# An antibody Fv against an integrase DNA-binding domain

The binder covers a surface made of a short N-terminal helix, its flanking loops and nearby strands, and a further loop leading into another helix. The target is an integrase DNA-binding domain-containing protein from Enterobacterales, possibly just one domain of it. All structures and outcomes here are computed predictions, not measurements.

Target sequence: MLLNDFKIRSAKPTDKAYTLNDGKGLSLIISPNGVKGWRFRYQFGGKAHMISFGVYGPVSLADARRQREEAKSALANGTNPSDARKAEKIALKYPAKKYL

Starting Fv: VH: QVQLKQSGAELMKPGASVKISCKATGYTFTGYFMEWVKQRPGHGLEWIGEIYPGTGYTNYNEKFKGKATLTADTSSNTAYMQLSSLTSEDSAVYYCARLVTIDYDKGGKTDGAFWGQGTSVTVSS VL: DIQLTQSPASLSASVGETVTITCRASGNLNNSVAWYQQKQGKSPQLLVYNADNLADGVPSRFSGSGSGTQYSLKINSLQPEDFGNYYCQHAGGRVITFGGGTKLELK

Structure prediction before any mutation:
């Protein structure tokens, strides 16, 4: 169930996007063009939300897990993680993936 | 059938630059990372870095930043590695490789791992 | 970054013997370990991936095992074609690391 770097690196792109789960709201989307994007799903204000933590490569599994824990901490303090993310929109070499 | 075919051996002088090619056939070049590996006698295998041809994303071993530059030409399905400011420490065999891939969407079928034949670079003193 | 220490550095054995090569890591690899064979003058060939998965076409006398920081490649009943060099590999999120290698020679 939990990801490791082998599973992420070995994931073959297919003709449709598919998801590999790391649990606790974190998942990785394998796009047809081979881009592997981090998603975090959570509840806020009674509604489901999903945000991107960037792409695998620039954002490691450890980095994505750290961002999950930071987002969970924001939720515990009553803050929507997507609002905190607006302050962190400095572009990486690759654009952050939007919600698919 | 997947093949990675590398350019031929190079004899170089100190201070020069060399560019090694790796032509990929038999698979979708833009959909897989390409790894570059150095092998000197007595030093085993050493990872240089990787490129994702579909986006141009590169990731380097810190030891090789400033030494190696990875590029890809998607029109010719060819990856390149340029080595700059050559010294005798750069004398080695260099490989391109595509590591094992698995089709997790279709039951975990393996797609194998593939290595080029290697390119020997010799830097004369 | 993860460092890999491979042992032994060299090993002499006879056809029919069973040998074990060990790869020790400076941190938890979470089974992200591969093993390669390289014969002289040839490119590396994948034997094992994800710690214990045998690659297609590799004889069943090869096996991988381990967890955490310690991993092993075992070769049962050595054959003449098994002599050569062996490398463990870890592919992390940012860095790929190889062990120092093991030269397996005919006694």
């Amino acid at each position: 169930m939990l990801l490791n770097d082998f599973k992420i690196r070995s994931a073959k792109p297919t003709d449709k996007a598919y998801t590999l789960n790391d649990g606790k709201g974190l998942s990785l989307i394998i796009s047809p063009n081979g881009v592997k994007g981090w998603r975090f799903r959570y509840q806020f204000g009674g509604k489901a939300h999903m945000i991107s933590f960037g792409v695998y490569g620039p954002v490691s599994l450890a980095d994505a897990r750290r961002q999950r824990e930071e987002a969970k901490s924001a939720l515990a303090n009553g803050t929507n993680p997507s609002d905190a993310r607006k302050a962190e929109k400095i572009a990486l070499k690759y654009p952050a993936k939007k919600y698919l | 059938q997947v093949q990675l075919k590398q350019s031929g051996a190079e004899l170089m002088k100190p201070g020069a630059s060399v560019k090694i090619s790796c032509k990929a056939t038999g698979y979708t070049f833009t959909g897989y990372f390409m790894e570059w590996v150095k092998q000197r006698p007595g030093h085993g295998l050493e990872w240089i870095g990787e490129i994702y041809p579909g986006t141009g994303y590169t990731n380097y071993n810190e030891k090789f930043k400033g030494k190696a530059t990875l590029t890809a030409d998607t029109s010719s399905n060819t990856a390149y590695m340029q080595l700059s400011s050559l010294t005798s420490e750069d004398s080695a065999v260099y490989y391109c490789a595509r590591l094992v891939t698995i089709d997790y969407d279709k039951g975990g079928k393996t797609d194998g791992a593939f290595w080029g034949q290697g390119t020997s670079v010799t830097v004369s003193s | 970054d993860i460092q890999l220490t491979q042992s032994p550095a060299s090993l002499s054995a006879s056809v029919g013997e069973t040998v074990t090569i060990t790869c020790r890591a400076s941190g938890n690899l979470n089974n992200s370990v591969a093993w390669y064979q390289q014969k002289q003058g040839k490119s590396p060939q994948l034997l094992v991936y994800n710690a214990d998965n045998l690659a297609d076409g590799v004889p069943s006398r090869f096996s991988g095992s381990g967890s955490g920081t310690q991993y092993s490649l075992k070769i049962n009943s050595l054959q003449p074609e098994d002599f050569g060099n062996y490398y463990c590999q870890h592919a992390g999120g940012r860095v790929i690391t190889f062990g120092g290698g093991t030269k397996l020679e005919l006694k």

Binder residues carry H: or L: for the heavy or light chain, and unprefixed residues belong to the target. Numbering is sequential along each chain.

At the start, H:Glu35 and H:Glu50 form salt bridges with Arg9, both chains surround Phe6, and H:Asp111 pairs with Lys12. Each candidate is made from the reference, the best design so far, and compared with it.

## The edges at Asn4 and Tyr18

The first candidate carries H:Asp105→Asn and L:Asn30→Asp, and the predicted result is a gain in binding. H:Asn105 lies against Tyr18 as the aspartate did, while L:Asp30 keeps its backbone hydrogen bond to Asn4 and rests more closely against it. These modest changes do not single out either mutation. Both are carried forward.

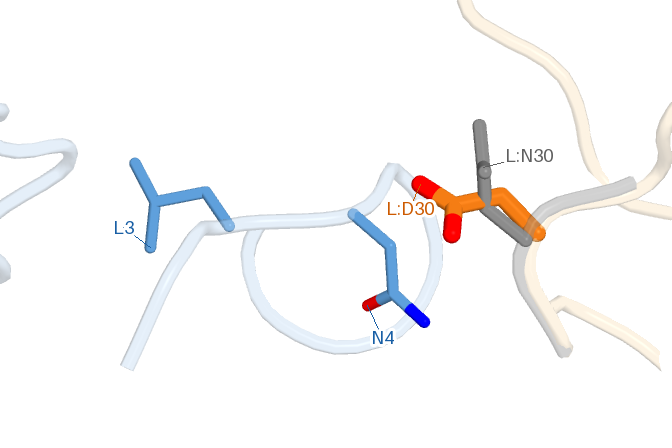
L:Asn30→Asp beside Leu3 and Asn4, with the old side chain gray, the new one orange and the target blue. The close-ups each come from a single predicted structure, whose polar contacts are dashed; the discussion ignores those that don't recur across predictions.

The candidate with H:Tyr104→Met and L:Arg94→Asn is judged far worse in predicted binding. Methionine still reaches Leu20 and meets Tyr18, but gives up the tyrosine's contacts with Lys7 and Ala11 and its hydrogen bond to Ser10. The short, neutral L:Asn94 loses both the salt bridge to Asp63 and the hydrogen bond to the Pro58 backbone. Either loss could matter.

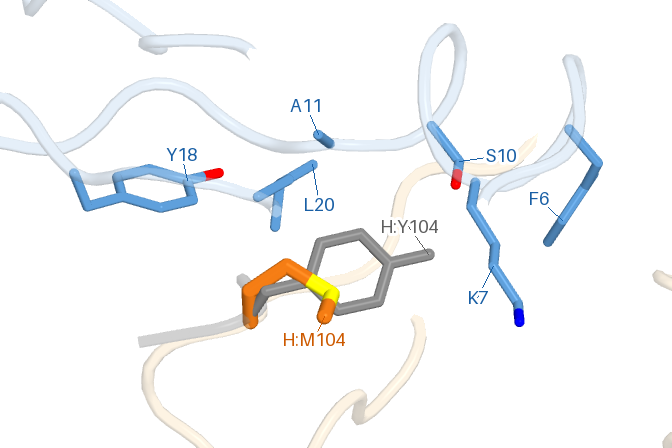
H:Tyr104→Met among Lys7, Ser10, Ala11, Tyr18 and Leu20.

If we introduce L:Asp30→Ser and L:Ile96→Thr, we see much looser modelled binding. Serine retains only the backbone bond to Asn4, and threonine loses the isoleucine's contact with Arg9. Arginine has a hydrocarbon stem as well as a charge, so losing nonpolar cover there may contribute.

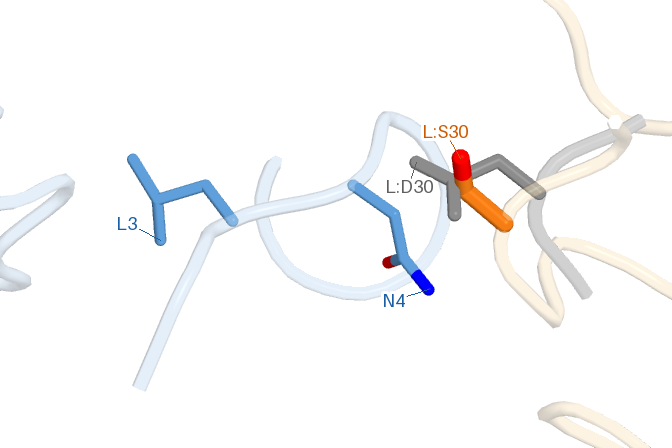
L:Asp30→Ser beside Leu3 and Asn4.

## The Pro32 loop and the surroundings of Arg9

H:Gly31→Lys and L:Gly93→Ser together yield a binder predicted to be tighter. Where glycine only grazed the target, lysine lies along Pro13 and Asn33 and hydrogen-bonds to the Pro32 backbone. L:Ser93 keeps the backbone bond to Arg9, though not the one to Asp5, and the H:Glu35 salt bridge drops out. The lysine's reach plausibly helps, and the pair enters the reference.

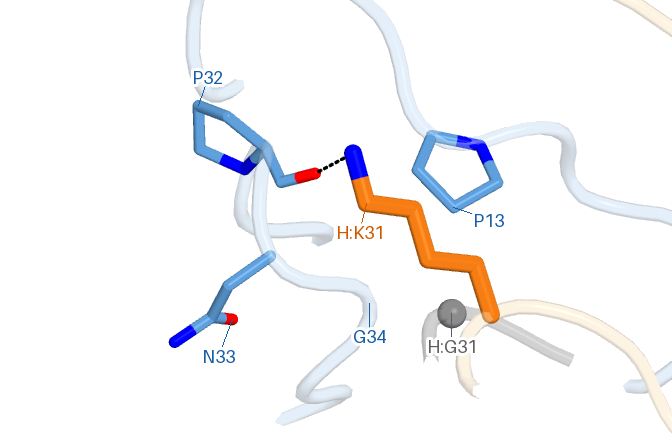
H:Gly31→Lys with Pro13, Pro32, Asn33 and Gly34.

H:Thr101→Asp with H:Asn105→Leu is predicted to weaken binding greatly. Threonine sat against Ser10, whereas aspartate scarcely reaches it. Leucine meets Thr14 as well as Tyr18, but the binder shifts on the target and H:Lys31 parts from Asn33. A carboxylate, costly to strip of water, may fit poorly beside Ser10.

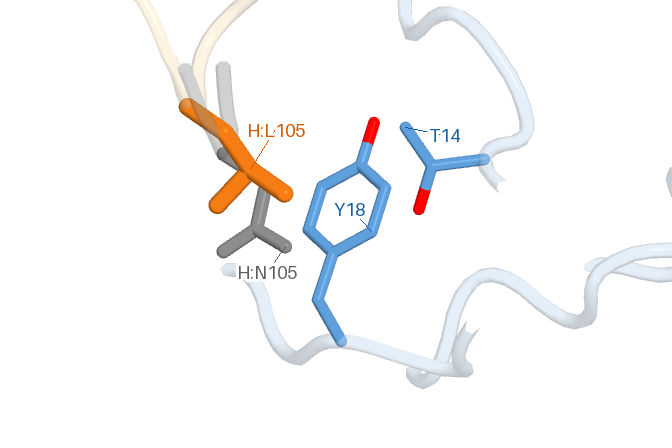
H:Asn105→Leu beside Thr14 and Tyr18.

As a result of H:Tyr52→Phe and L:Ala91→Leu, predicted affinity rises. Phenylalanine gives up a hydrogen bond to the Gly34 backbone but lies against both Gly34 and Val35. Leucine exchanges the alanine's backbone bonds to Phe6 and Arg9 for a close fit against Arg9, and the H:Glu35 salt bridge returns. Better nonpolar fit may outweigh the lost bonds.

Both mutations are kept. In this new reference, L:Ser93 hydrogen-bonds to Asp5, Arg9 and the Leu61 backbone, and touches Tyr56 and Ser60.

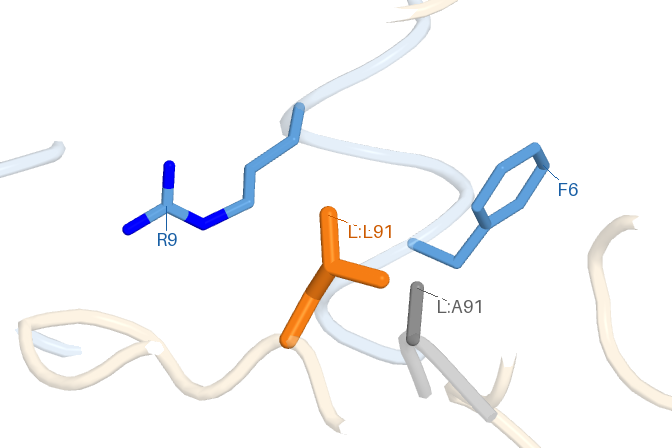
L:Ala91→Leu beside Phe6 and Arg9.

## The helix face and its neighbouring loops

For H:Ile102→Val with L:Ser93→Gly, the computed result is parity with the reference, which stays in place. Valine preserves the contacts with Phe6 and Ser10 and the backbone bonds to Ser10 and Lys12. Glycine loses the serine's side-chain interactions but makes backbone bonds to Asp5 and Tyr56, which may compensate.

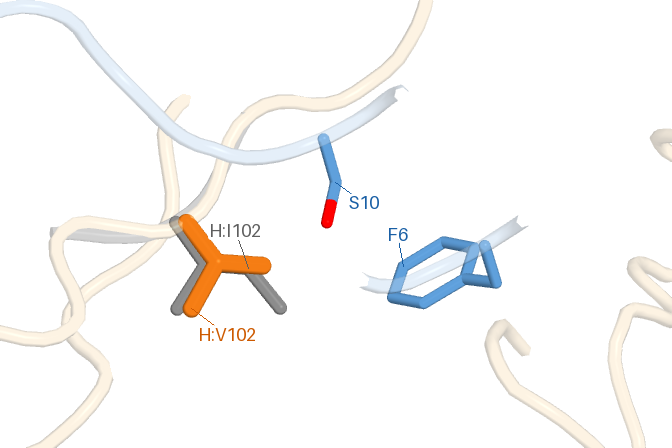
H:Ile102→Val beside Phe6 and Ser10.

The candidate with H:Lys31→Asp and L:Ser93→Gly is judged a weaker binder in the model. Aspartate loses the lysine's hold on Pro32 and Asn33 and only brushes Pro13, while glycine retains just the bond to Arg9. Because the glycine was tolerated in the previous candidate, the short, acidic H:Asp31 is the likelier cause.

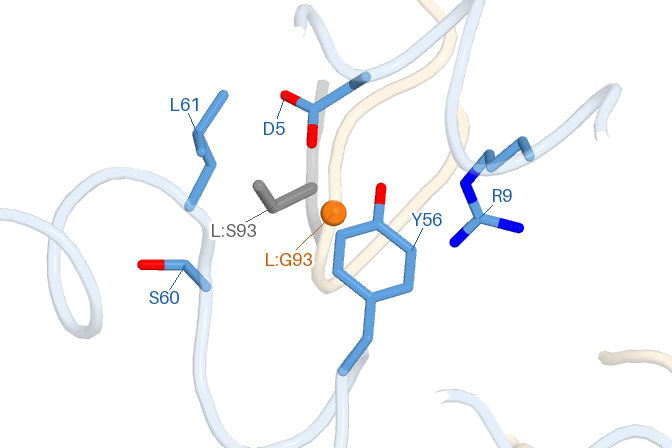
L:Ser93→Gly among Asp5, Arg9, Tyr56, Ser60 and Leu61.

With L:Ser32→Leu and L:Ser93→Gly, we can expect looser binding. Leucine touches Asn4 and Phe6 but cannot supply the serine's hydrogen bond to the Phe6 backbone, and L:Asp30 loses its bond to Asn4. Glycine again keeps only Arg9. A small polar residue seems better suited to L:32.

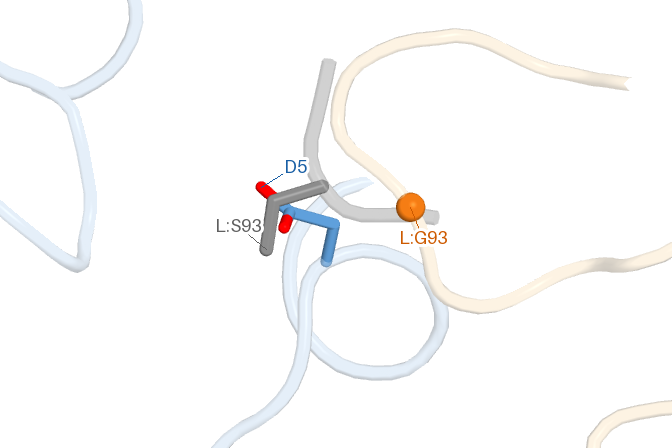
L:Ser93→Gly near Asp5, with the old binder superimposed on the new pose.

H:Asn105→Arg and L:Tyr49→Trp yield a binder predicted to match the reference. Arginine stays against Tyr18 and adds a hydrogen bond to Thr14 and a salt bridge to Asp15. Tryptophan meets Phe6 as tyrosine did. The added polar contacts bring no evident benefit, perhaps because water competes for them, and neither mutation is kept.

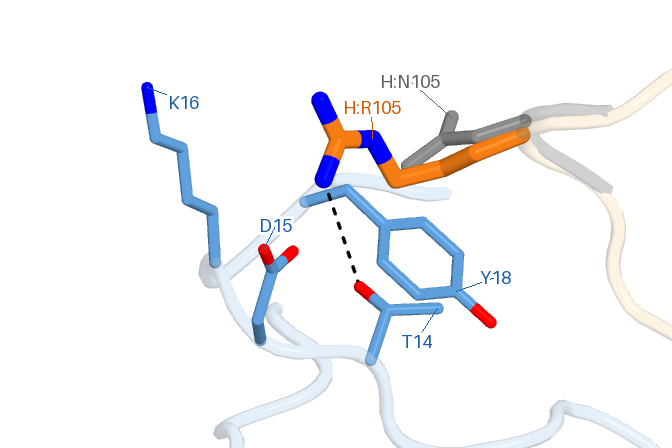
H:Asn105→Arg with Thr14, Asp15 and Tyr18.

H:Ile102→Val with L:Gly92→Tyr is predicted to weaken binding. This time valine keeps its backbone bonds but loses its fit against Phe6 and Ser10. Tyrosine forfeits the glycine's backbone bond to Arg9 and hardly meets the target, and neighbouring L:Ser93 loses its own bond to Arg9. Since valine was tolerated earlier, the tyrosine may be disturbing this loop.

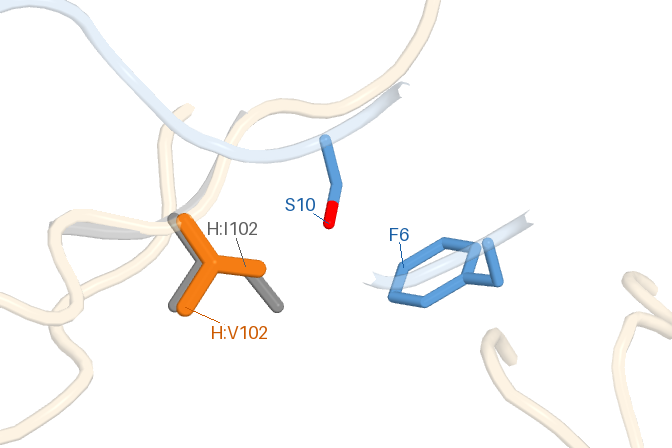
H:Ile102→Val next to Phe6 and Ser10.

After H:Tyr104→Asn and L:Asp30→Asn, predicted affinity is neither gained nor lost, and the reference stands. H:Asn104 leaves Lys7, Ser10, Ala11 and Leu20 to hydrogen-bond with Tyr18, while H:Asn105 moves to Thr14. L:Asn30 keeps the backbone bond to Asn4. The tyrosine therefore seems replaceable, which casts suspicion on L:Arg94→Asn in the second candidate.

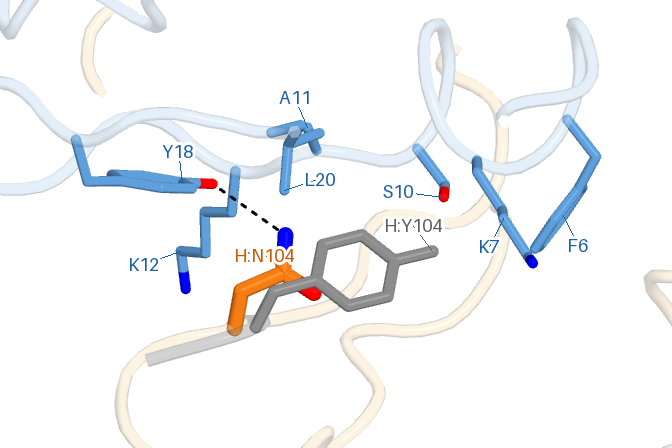
H:Tyr104→Asn among Lys7, Ser10, Ala11, Tyr18 and Leu20.

For H:Lys31→Gln with L:Ser93→Leu, the result is a large loss in computed binding. Glutamine retains Asn33 and the bond to Pro32 but lets go of Pro13. Leucine still touches Tyr56 and Ser60 but loses the bonds to Asp5 and Leu61, and L:Arg94 separates from Asp63. Nonpolar bulk may suit this polar niche poorly.

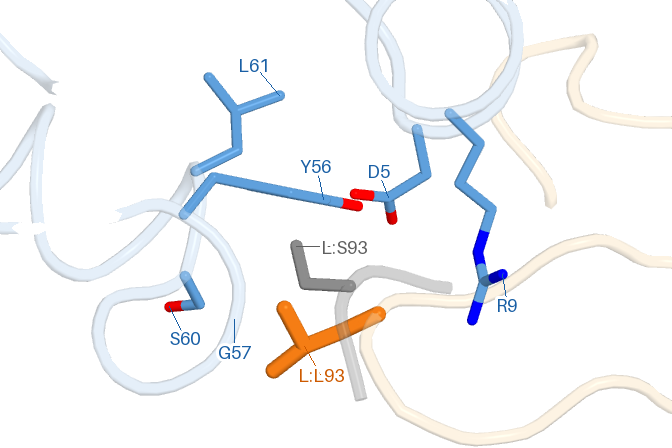
L:Ser93→Leu among Asp5, Arg9, Tyr56, Ser60 and Leu61.

## The periphery and the stretch from Tyr56 to Asp63

The candidate with H:Gly108→Leu and L:Asp52→Asn is judged equivalent in predicted binding. Neither position has a lasting contact with the target before or after, which fits the outcome. Neither mutation is kept.

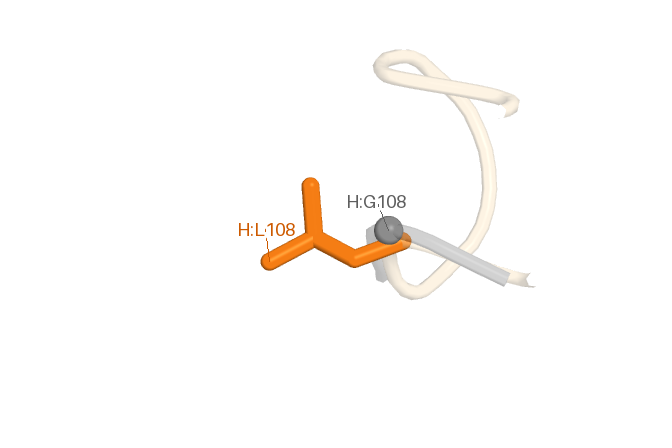
H:Gly108→Leu, with no target residue near enough to be drawn.

If we introduce L:Arg94→Pro and L:Ile96→Tyr, modelled binding loosens. Proline abandons Gly57, Pro58 and Asp63. Tyrosine stays against Arg9 and adds a hydrogen bond, but H:Glu35 and L:Leu91 lose their contacts with that residue. Both candidates lacking L:Arg94 fare worse, suggesting that its reach and charge matter.

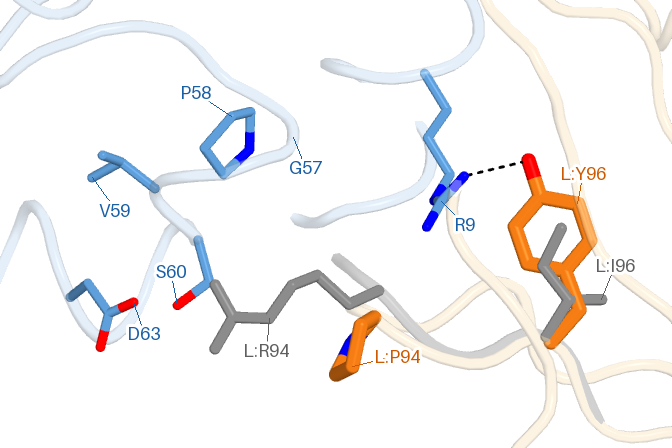
L:Arg94→Pro and L:Ile96→Tyr with Arg9, Gly57, Pro58 and Asp63.

H:Asn105→Leu and L:Gly92→His yield a binder expected to equal the reference, which is retained. Leucine takes over the contact with Tyr18, and histidine preserves the backbone bond to Arg9 that tyrosine lost. Size alone thus seems no obstacle at L:92. The tolerated leucine also points to H:Thr101→Asp as the likelier source of the earlier shift.

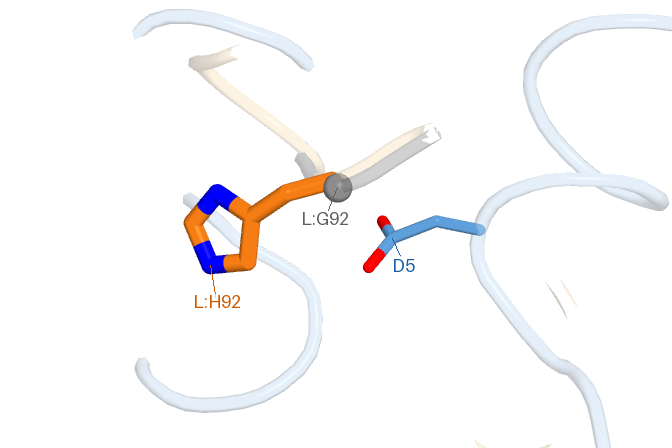
L:Gly92→His near Asp5.

H:Thr55→Met with L:Ser93→Ile is predicted to weaken binding sharply. Methionine reaches Val35, which threonine only skimmed, but H:Phe52 loses that contact. Isoleucine touches Tyr56, Gly57 and Ser60 and keeps the bond to Arg9, yet loses those to Asp5 and Leu61. This echoes leucine at the same position, though neither was tried alone.

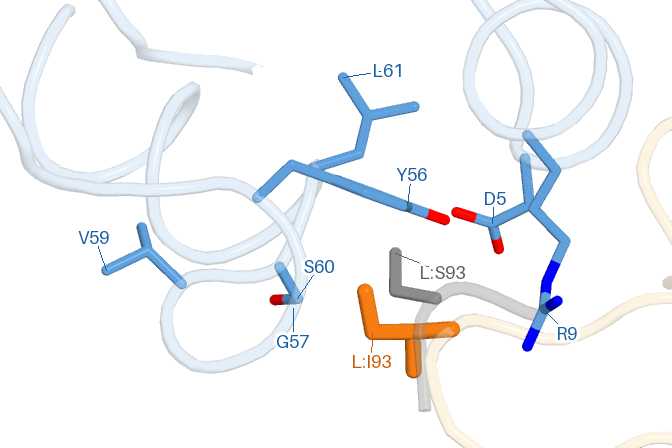
L:Ser93→Ile among Asp5, Arg9, Tyr56, Gly57, Ser60 and Leu61.

## The interface as a whole

The best design is the sixth candidate, which combines H:Gly31→Lys, H:Tyr52→Phe, H:Asp105→Asn, L:Asn30→Asp, L:Ala91→Leu and L:Gly93→Ser. Its predicted binding is far better than that of the starting Fv, and its interface is modelled with confidence.

Final Fv: VH: QVQLKQSGAELMKPGASVKISCKATGYTFTKYFMEWVKQRPGHGLEWIGEIFPGTGYTNYNEKFKGKATLTADTSSNTAYMQLSSLTSEDSAVYYCARLVTIDYNKGGKTDGAFWGQGTSVTVSS VL: DIQLTQSPASLSASVGETVTITCRASGNLDNSVAWYQQKQGKSPQLLVYNADNLADGVPSRFSGSGSGTQYSLKINSLQPEDFGNYYCQHLGSRVITFGGGTKLELK

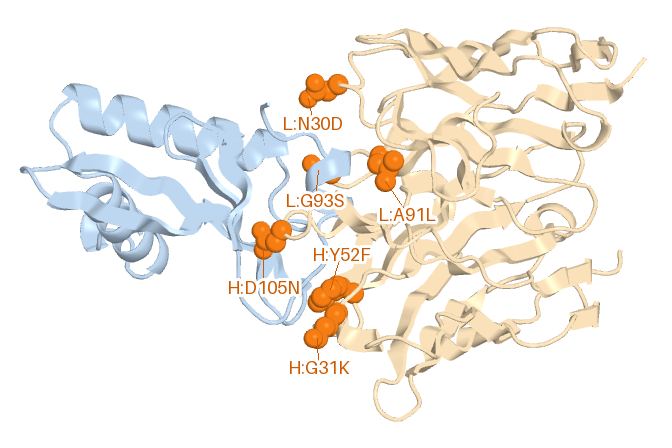
The final complex, with the target pale blue, the binder pale orange and side chains that differ from the start as orange spheres.

The predictions favor a binder that encloses Arg9 with acids at H:35 and H:50, aliphatic side chains at L:91 and L:96, and backbone bonds from L:92 and L:93. Phe6 takes nonpolar cover from H:Val100, H:Ile102 and L:Tyr49, while the H:102 backbone pairs with Ser10 and Lys12, and H:Asp111 meets the charge of Lys12. Further out, the favored residues are a long lysine at H:31 for Pro13 and Pro32, phenylalanine at H:52 for Gly34 and Val35, and arginine at L:94 for Asp63. Small residues suit L:32 and L:93, preferably serine, while H:105 accepts varied chemistry.

Because the mutations came in pairs, the cautions are inferences. The predictions disfavor aspartate at H:31 or H:101, bulky aliphatic residues at L:32 or L:93, tyrosine at L:92, threonine at L:96, and removal of L:Arg94.